Reading a nanobody interface on a RelE-family toxin, one swap at a time

Target, a RelE-family toxin protein from Bacteroidota: MAYSISIAEVAENDIREAFLWYEEQKTNLGSLFGQHVSKAVESIQGNPLKTQIRYGNTRIFLLEKFPYGIHFRVNETKKHVLIVAVFHTSKDAESWTLRG
Binder, the starting nanobody: QVQLQESGGGLVQPGGSLRLSCAASGSTSRILKRGWYRQAPGKQREQVATILEGRSPRYADSVKGRFTISRDNAKNTVYLQMNSLKPEDTAVYYCNAYVWGTTLQFEDSWGQGTQVTVSS

The two are predicted to dock like this:
């Protein structure tokens, strides 16, 4: 059975802010970022356990063309993926757990 | 789901002005970018002007200095003030909203289009 997926409000804000920043740098660059996020979400949803846990119960899927990672948790019993953050790869690891 | 309604198109002489309006309804808090695009017969749709939430507008080079995009947040409406119109500006003008939804999909919403004709 396929996994359901949802996103925490703070992670929505992460995506929104990244989109706005990229689109301000160049027309349609934010849209390209968005396409890569959507593709990554599809990959996560299709096989969420393939991505290894990196901290706590949280896994990180790295985007291919952008320096961002999608942080997510998997509830195997409910077959549900929760996206908890979308961080630039330069963000220090201590700050990741503050989303907690 | 965002619905867009354009108005303000018409026939105008070269050098004249028009103001287009685009009212948005529905899930307007999810809009990331509003914009105006145009399509002339036999040509691809092209970006004319965009405005991002909390950012300065951007314009196509062909309209810079002549067109101004603006926003009235109380009315959920964006405007395109078109001055010094040229026959080359003749096109169907579409307003656009780029929306990010709760299911992690980015999508464009489009208005029905409004005709702008610049002819002597």
């Amino acid at each position: 059975m396929a996994y359901s997926i949802s996103i925490a409000e703070v992670a929505e804000n992460d995506i929104r802010e990244a989109f706005l920043w990229y689109e301000e740098q160049k027309t349609n660059l934010g849209s390209l970022f968005g396409q890569h996020v959507s593709k990554a979400v599809e990959s996560i949803q299709g096989n969420p356990l393939k991505t290894q846990i990196r901290y706590g119960n949280t896994r990180i899927f790295l985007l291919e063309k952008f320096p961002y990672g999608i942080h997510f948790r998997v509830n195997e019993t409910k077959k549900h993926v929760l996206i908890v953050a979308v961080f630039h790869t330069s963000k220090d690891a201590e700050s990741w757990t503050l989303r907690g | 789901q965002v619905q867009l309604q354009e108005s303000g198109g018409g026939l105008v002489q070269p050098g004249g002005s028009l103001r287009l309006s685009c009212a948005a309804s529905g899930s307007t808090s999810r809009i990331l970018k509003r914009g105006w695009y145009r399509q002339a017969p036999g040509k691809q749709r092209e970006q004319v002007a965009t405005i991002l939430e909390g950012r300065s507008p951007r314009y196509a080079d062909s309209v810079k200095g002549r067109f101004t995009i603006s926003r009235d947040n109380a009315k959920n409406t964006v405007y395109l003030q078109m001055n010094s119109l040229k026959p080359e500006d003749t096109a169907v003008y579409y307003c656009n909203a780029y929306v990010w939804g709760t299911t992690l999909q980015f999508e464009d919403s489009w208005g029905q289009g409004t005709q702008v004709t610049v002819s002597s």

The target may be one domain of a longer protein. RelE, the best-known member of its family, is a bacterial toxin that cuts messenger RNA. Residues are numbered sequentially along each chain shown, not by an antibody scheme. Every structure and binding outcome here comes from a structure prediction model; none is a laboratory measurement.

The nanobody sits on a surface with two characters. One is greasy: target Ile15, Phe19 and Leu20 on a helix, Ile5, Ile7 and Ile83 on strands, and Val41 on another helix. The other is charged: target Glu12, Glu23 and Glu24, with the positive Arg16 among them. In the starting model, binder Arg30, Lys33 and Arg55 form salt bridges with Glu12, Glu23 and Glu24 respectively, and the Arg58 side chain hydrogen-bonds to the backbone of Glu24. Binder Leu32, Leu52, Tyr98, Trp100, Leu104 and Phe106 supply most of the greasy contact.

Each design below is compared with the parent sequence, meaning the best design so far. At first, that is the starting nanobody.

1. Leu32 lies in the first binding loop (CDR1), against target Arg16 and Phe19. What does Leu32Phe do, trading a branched aliphatic side chain for a flat aromatic one? Result: the swap is predicted to stabilize the complex by a large margin, and it joins the parent sequence. Phe32 keeps both neighbors and adds Ile15. Nearby, the backbones of Ser29 and Ile31 now hydrogen-bond to Arg16, while Leu104 loses Val41 and Phe106 loses Phe19. The likely reason is that the larger ring covers more of this mostly greasy patch.

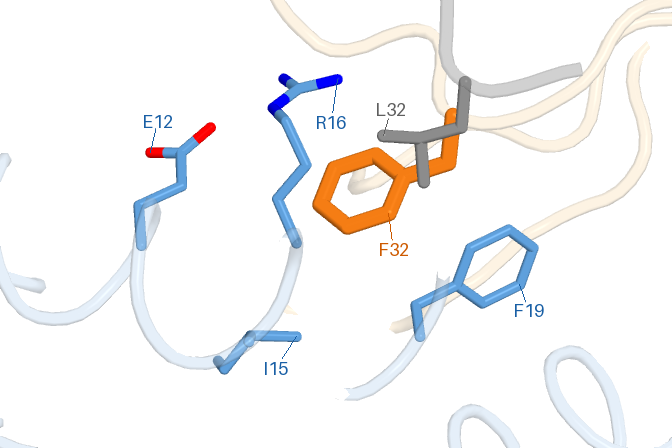
Close-up of Leu32Phe, with the old side chain in gray, the new one in orange and target residues Glu12, Ile15, Arg16 and Phe19 in blue. Only one of the repeated predictions is pictured each time, with dashes for its possible hydrogen bonds; some don't hold up in repeat predictions, and the text doesn't count them.

2. Phe32 now touches target Ile15, Arg16 and Phe19. Can a flexible, unbranched side chain do the same job, as in Phe32Met? Result: predicted binding is reduced, and the parent sequence keeps Phe32. Met32 still meets Arg16 and Phe19 but not Ile15, and the Ile31 backbone loses its hydrogen bond to Arg16. Trp100 gains a hydrogen bond to Glu12 and Phe106 a contact with Phe19, without making up the difference. Methionine is greasy but lacks the broad face of a ring, which may be what is missed.

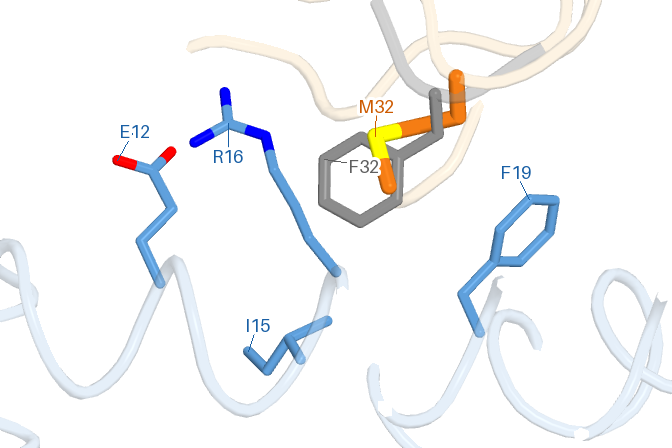
Close-up of Phe32Met with target residues Glu12, Ile15, Arg16 and Phe19.

3. At the far end of the interface, Leu104 in the third binding loop (CDR3) packs against target Ile5, Ser6 and Ile7. How much does its length matter if the design carries Leu104Val? Result: the swap is computed to be strongly unfavorable, so Leu104 stays. Val104 reaches Ile7 and Val41 but leaves Ile5 and Ser6. Next door, the Gln105 side chain loses its hydrogen bond to the Ser38 backbone, and Phe106 loses Val37. Valine is shorter, so it probably fills this greasy site less well.

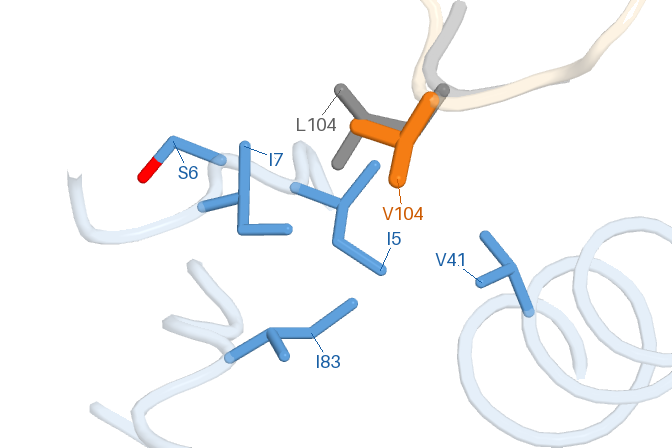
Close-up of Leu104Val with target residues Ile5, Ser6, Ile7, Val41 and Ile83.

4. The same Leu104, with the same three neighbors, can also give way to a small side chain bearing a hydroxyl group. What follows from Leu104Thr? Result: predicted binding is greatly reduced, and the parent sequence is unchanged. Thr104 only grazes Ile5, Ser38, Val41 and Gln45, and the neighboring Gln105 and Phe106 contacts are lost just as with valine. Threonine is both shorter and more polar than leucine, a likely poor match for a pocket lined with isoleucines.

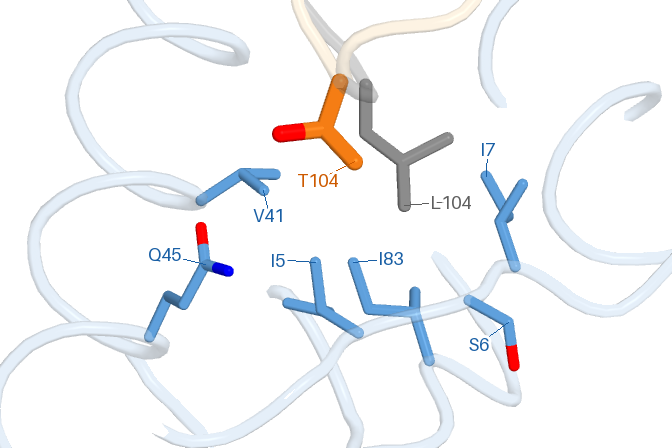
Close-up of Leu104Thr with target residues Ile5, Ser6, Ile7, Val41, Gln45 and Ile83.

5. Back in CDR1, Phe32 still covers Ile15, Arg16 and Phe19. Proline is also nonpolar, but compact and rigid. Does the loop accept Phe32Pro? Result: the swap is predicted to destabilize the complex severely, and Phe32 remains. Pro32 touches only Phe19. The Ser29 and Ile31 backbone hydrogen bonds to Arg16 disappear, as does a Lys33 hydrogen bond to Ser31; a new salt bridge from Glu53 to Arg16 does not rescue the design. Proline probably costs twice here, by offering less surface and by restricting the loop's backbone.

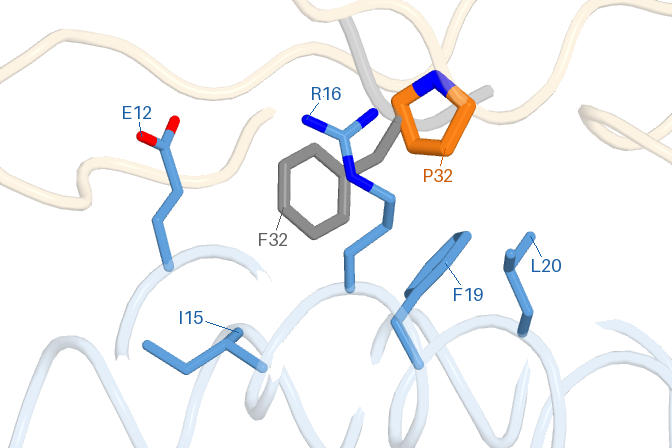
Close-up of Phe32Pro with target residues Glu12, Ile15, Arg16, Phe19 and Leu20.

6. Shorter side chains have been tried at position 104, where Leu104 meets Ile5, Ser6 and Ile7. What about a larger one, Leu104Phe? Result: predicted binding is reduced, though less drastically than with valine or threonine, and leucine stays. Phe104 holds all three contacts and Trp100 gains a hydrogen bond to Glu12, while Phe106 loses Val37. The contact list does not really explain the decline; a ring may simply be too bulky for a space that suits leucine.

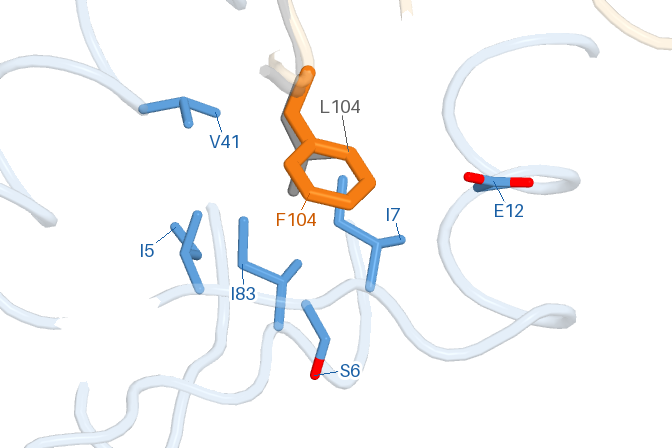
Close-up of Leu104Phe with target residues Ile5, Ser6, Ile7, Glu12, Val41 and Ile83.

7. Beside it, the Gln105 side chain packs on target Ser38 and hydrogen-bonds to that residue's backbone. Would a greasy ring serve instead, as in Gln105Phe? Result: the swap is computed to be highly unfavorable, and Gln105 is retained. Phe105 lies against Ser38 and Glu42, but the hydrogen bond is gone and Phe106 no longer meets Val37. The probable problem is polarity: phenylalanine's side chain cannot replace that hydrogen bond, and its neighbors here are polar or charged.

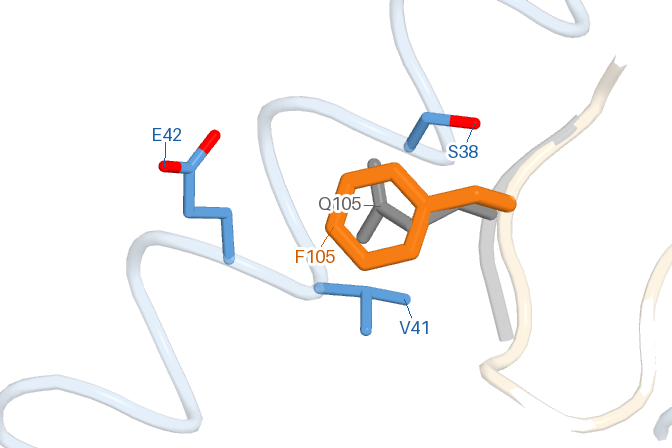
Close-up of Gln105Phe with target residues Ser38, Val41 and Glu42.

8. This design joins two swaps, Phe32Leu + Arg58Asn. Phe32 touches Ile15, Arg16 and Phe19; the Arg58 side chain, in the second binding loop (CDR2), hydrogen-bonds to the backbones of Glu23 and Glu24 and to Thr27. What does the pair do? Result: predicted binding drops sharply, and neither swap is kept. Leu32 loses Ile15, the Ile31 backbone loses Arg16, and Asn58 keeps only the Thr27 hydrogen bond. Leucine was already the weaker choice at position 32 in the first comparison, so it probably contributes; how much the shorter Asn58 adds is not separable.

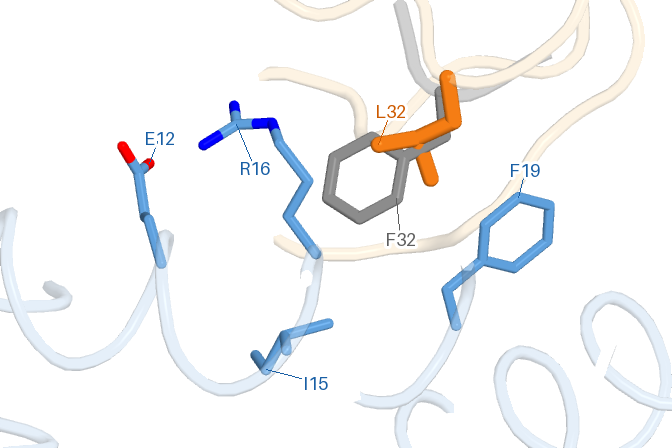
Close-up of Phe32Leu with target residues Glu12, Ile15, Arg16 and Phe19.

9. Another pair is Gly54Asn + Gln105Arg. Gly54, in CDR2, has no steady contact with the target, while Gln105 packs on Ser38 and hydrogen-bonds to its backbone. Is a longer, positive side chain at 105 useful? Result: the pair is computed to be favorable, a clear gain, and both swaps enter the parent sequence. Asn54 still makes no steady contact. Arg105 packs on Ser38 and Glu42 and hydrogen-bonds to Gln45; Trp100 gains a hydrogen bond to Glu12, and Phe106 loses Val37. Arginine's length and positive charge plausibly suit a site beside Glu42, but the pair does not show how the gain is divided.

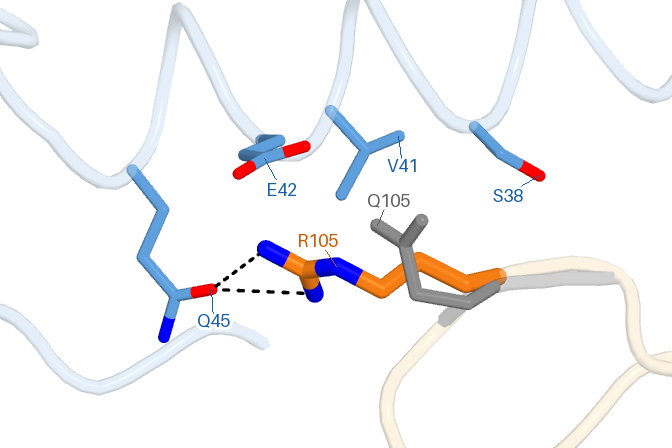
Close-up of Gln105Arg with target residues Ser38, Val41, Glu42 and Gln45.

10. Now consider Tyr98Asp + Arg105Leu. Tyr98 packs on target Phe19 and Ser31 and hydrogen-bonds to the Ser31 backbone; Arg105 has the contacts just described. Can the interface absorb both changes? Result: the pair is predicted to destabilize the complex strongly, and the parent sequence stands. Asp98 keeps Phe19 and a hydrogen bond to Ser31, and Leu105 keeps Ser38 and Glu42 but not Gln45. Elsewhere, Phe32 loses Ile15, and hydrogen bonds from the Ser29 backbone to Arg16 and from Gln47 to Asn28 vanish. New contacts from Glu53 and Phe106 do not compensate. A charged group beside Phe19 and the loss of a polar tip at 105 may both hurt, in unknown shares.

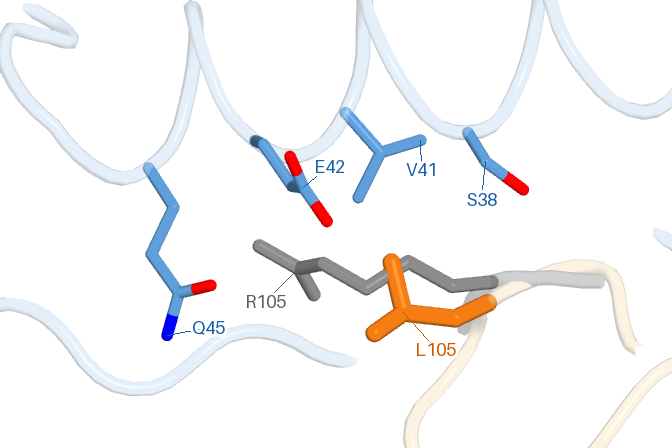
Close-up of Arg105Leu with target residues Ser38, Val41, Glu42 and Gln45.

11. Glu53, in CDR2, has no steady target contact in the current parent model, although Arg16 is not far away. Does shortening the acid by one carbon, Glu53Asp, change anything? Result: predicted binding is essentially unchanged, and Glu53 stays. Asp53 makes only a faint contact with Arg16. The negative charge is preserved and little contact was at stake, which probably accounts for the flat outcome.

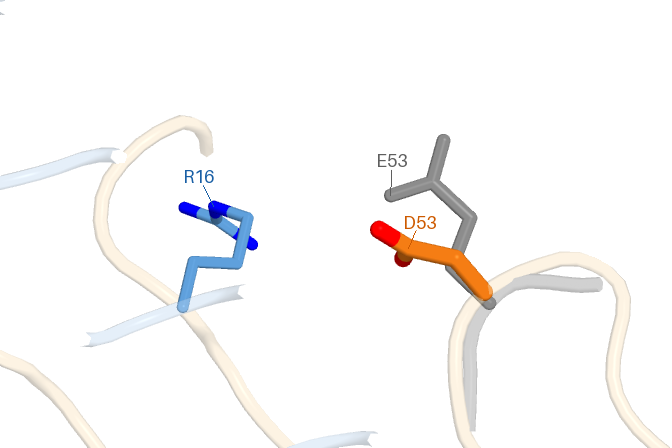
Close-up of Glu53Asp with target residue Arg16.

12. Phe32 packs on Ile15, Arg16 and Phe19. What if the side chain there is long and positive, close to a target arginine, as in Phe32Arg? Result: no real change is predicted, and the parent sequence retains Phe32. Arg32 packs on Arg16 and Phe19 despite the like charges, but misses Ile15, and the Ser29 backbone loses Arg16. Meanwhile Glu53 forms a salt bridge with Arg16, and Leu52 and Phe106 both reach Phe19. These gains may offset the repulsion and the lost contacts.

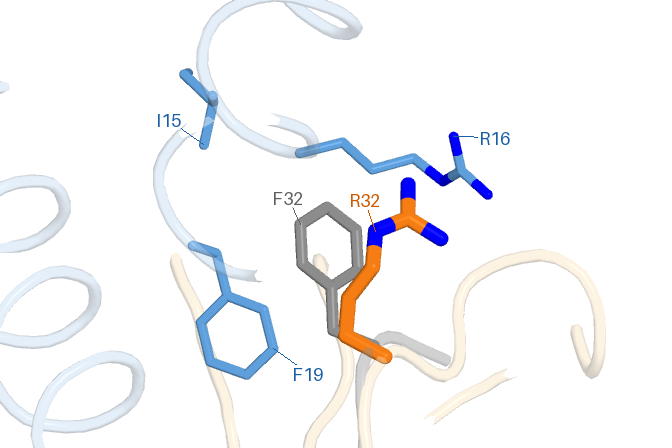
Close-up of Phe32Arg with target residues Ile15, Arg16 and Phe19.

13. A further pair, Phe32Asp + Arg105Ser, puts a short acid where Phe32 meets Ile15, Arg16 and Phe19, and a small hydroxyl side chain where Arg105 meets Ser38, Glu42 and Gln45. Could the acid's attraction to Arg16 carry the design? Result: the pair is computed to be very unfavorable, and both swaps are dropped. The model does not place this binder dependably, so no new contacts can be read. Both replacements are much smaller, and lost coverage is a plausible cause, but the two effects cannot be separated.

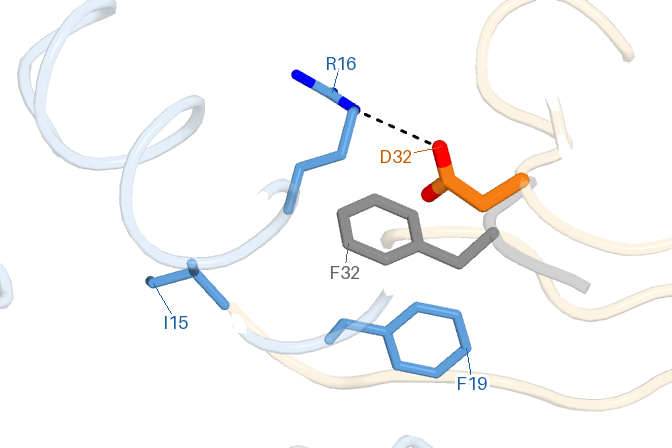
Close-up of Phe32Asp with target residues Ile15, Arg16 and Phe19.

14. Trp100, in CDR3, packs on Glu12, Ile15 and Val37 and hydrogen-bonds to Glu12. Is that hydrogen bond worth more than a smaller, purely hydrocarbon ring? The swap is Trp100Phe. Result: predicted binding is clearly improved, and Phe100 joins the parent sequence. It packs on Ile7, Glu12 and Ile15; the hydrogen bond is gone, and Phe106 regains Val37. A smaller nonpolar ring probably fits this greasy patch better, letting its neighbor settle too.

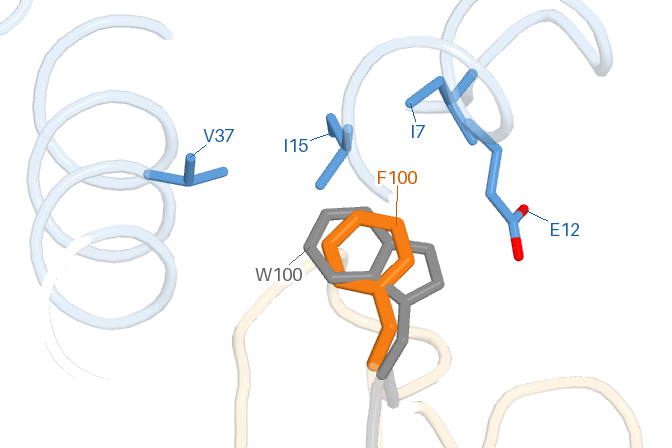
Close-up of Trp100Phe with target residues Ile7, Glu12, Ile15 and Val37.

15. Phe100 now touches Ile7, Glu12 and Ile15. Tyrosine has the same ring plus a hydroxyl group. What does Phe100Tyr bring? Result: the swap is computed to be unfavorable, and phenylalanine stays. Tyr100 keeps Glu12 and Ile15 but loses Ile7, and no new hydrogen bond appears. The added polar group likely sits poorly near the isoleucines.

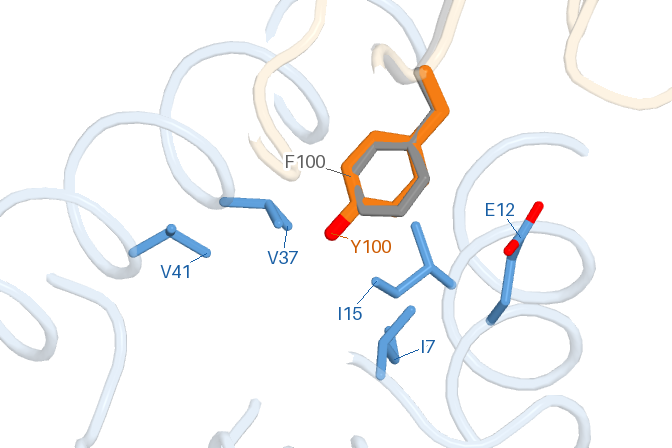
Close-up of Phe100Tyr with target residues Ile7, Glu12, Ile15, Val37 and Val41.

16. On the acidic side, Arg55 in CDR2 packs on Leu20 and Glu24 and forms a salt bridge with Glu24. Does it matter which positive side chain does this, as in Arg55Lys? Result: predicted binding holds about level, and Arg55 is kept. Lys55 retains the salt bridge and its packing on Glu24 but loses Leu20. Keeping the positive charge may be enough to hold the design level.

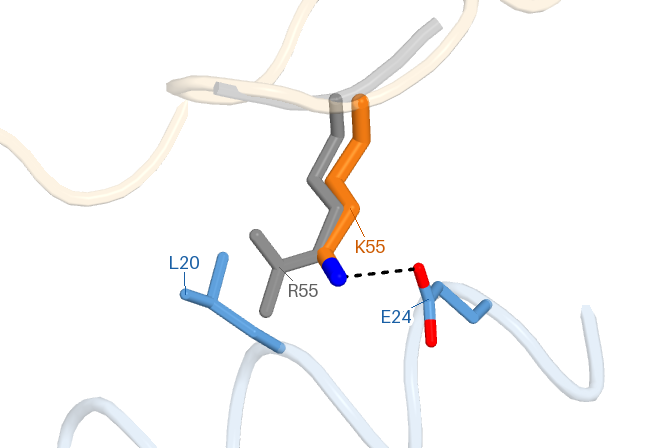
Close-up of Arg55Lys with target residues Leu20 and Glu24.

17. Next comes Phe32Tyr + Arg55Gly. Phe32 covers Ile15, Arg16 and Phe19, and Arg55 holds its salt bridge with Glu24. What happens when one ring gains a hydroxyl and the other side chain vanishes? Result: the pair leaves predicted binding about the same, and the parent sequence is unchanged. Tyr32 keeps all three contacts, whereas Gly55 has no steady one. The Glu24 salt bridge may therefore add little, though a small gain at one position could mask a loss at the other.

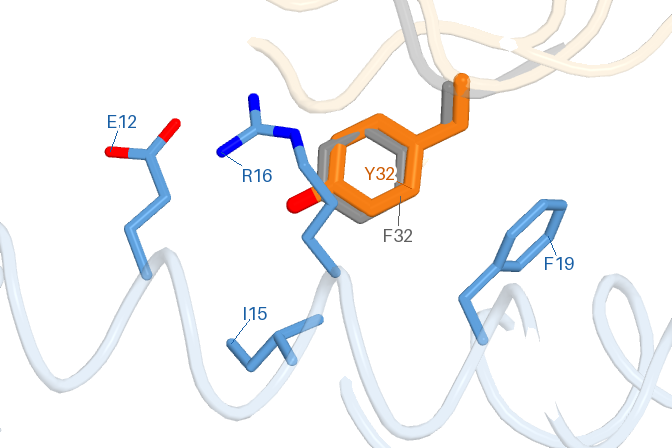
Close-up of Phe32Tyr with target residues Glu12, Ile15, Arg16 and Phe19.

18. Two CDR2 neighbors change together in Leu52Ile + Glu53Leu. Leu52 packs on Leu20 and Glu23; Glu53, in the current parent model, forms a salt bridge with Arg16. Is either detail essential? Result: predicted binding is again about the same, and neither swap is carried forward. Ile52 keeps both contacts, while Leu53 has no steady one. Isoleucine is as greasy as leucine and similar in size, and the Glu53 salt bridge may contribute little, unless the two effects cancel.

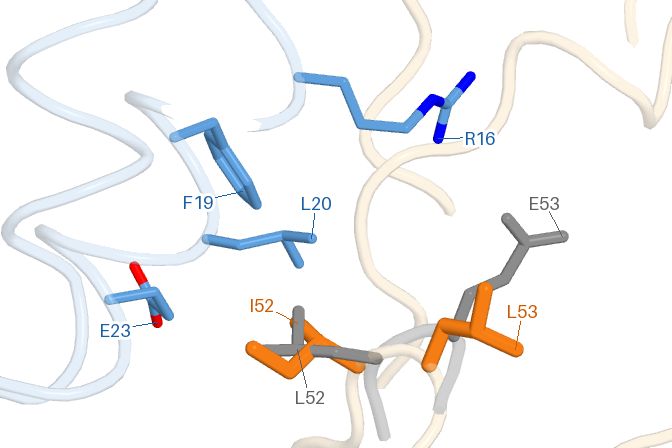
Close-up of Leu52Ile + Glu53Leu with target residues Arg16, Phe19, Leu20 and Glu23.

The best design overall is therefore the starting nanobody with Leu32Phe, Gly54Asn, Trp100Phe and Gln105Arg. Its predicted binding is far better than the start's, and its modelled interface is confident.

Final design: QVQLQESGGGLVQPGGSLRLSCAASGSTSRIFKRGWYRQAPGKQREQVATILENRSPRYADSVKGRFTISRDNAKNTVYLQMNSLKPEDTAVYYCNAYVFGTTLRFEDSWGQGTQVTVSS

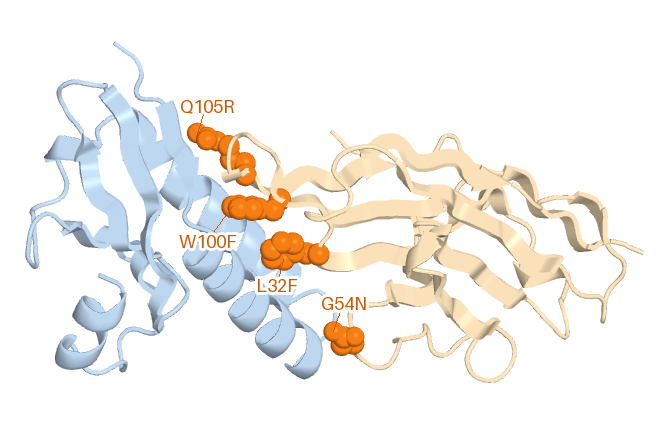
The whole final complex, with the target in pale blue, the binder in pale orange and the side chains that differ from the start as orange spheres.

What does this target want from a binder? The predictions favor a greasy core with selective polar contacts around it. At binder position 32, they favor an aromatic ring over Ile15, Arg16 and Phe19. Arginine is predicted to do equally well, and tyrosine held level in a pair, but methionine and proline fall short, and leucine and aspartate appear in losing pairs. At 100, phenylalanine is preferred to both tryptophan and tyrosine beside Ile7 and Ile15. At 104, leucine is the best size tried for Ile5, Ser6 and Ile7: valine and threonine are much worse, phenylalanine moderately so.

At 105, near Ser38, Glu42 and Gln45, the predictions favor a long polar side chain. Arginine arrived in a winning pair, phenylalanine alone did badly, and leucine and serine were each in losing pairs. Tyr98 and Arg58 look worth keeping, but each was changed only alongside another residue, so that advice is tentative.

Positions 52, 53 and 55 appear more tolerant, and Asn54 touches nothing steadily. Arg30, Lys33 and Phe106 make contacts in the final model with Glu12, with Glu23 and with Ile15, Gly34 and Val37 respectively, but they were never swapped, so their importance is untested. The main things to avoid are short or polar side chains at 104, proline at 32 and a greasy ring at 105. A salt bridge or hydrogen bond in a model is no guarantee of better predicted binding: losing the one from Trp100 to Glu12 accompanied a gain.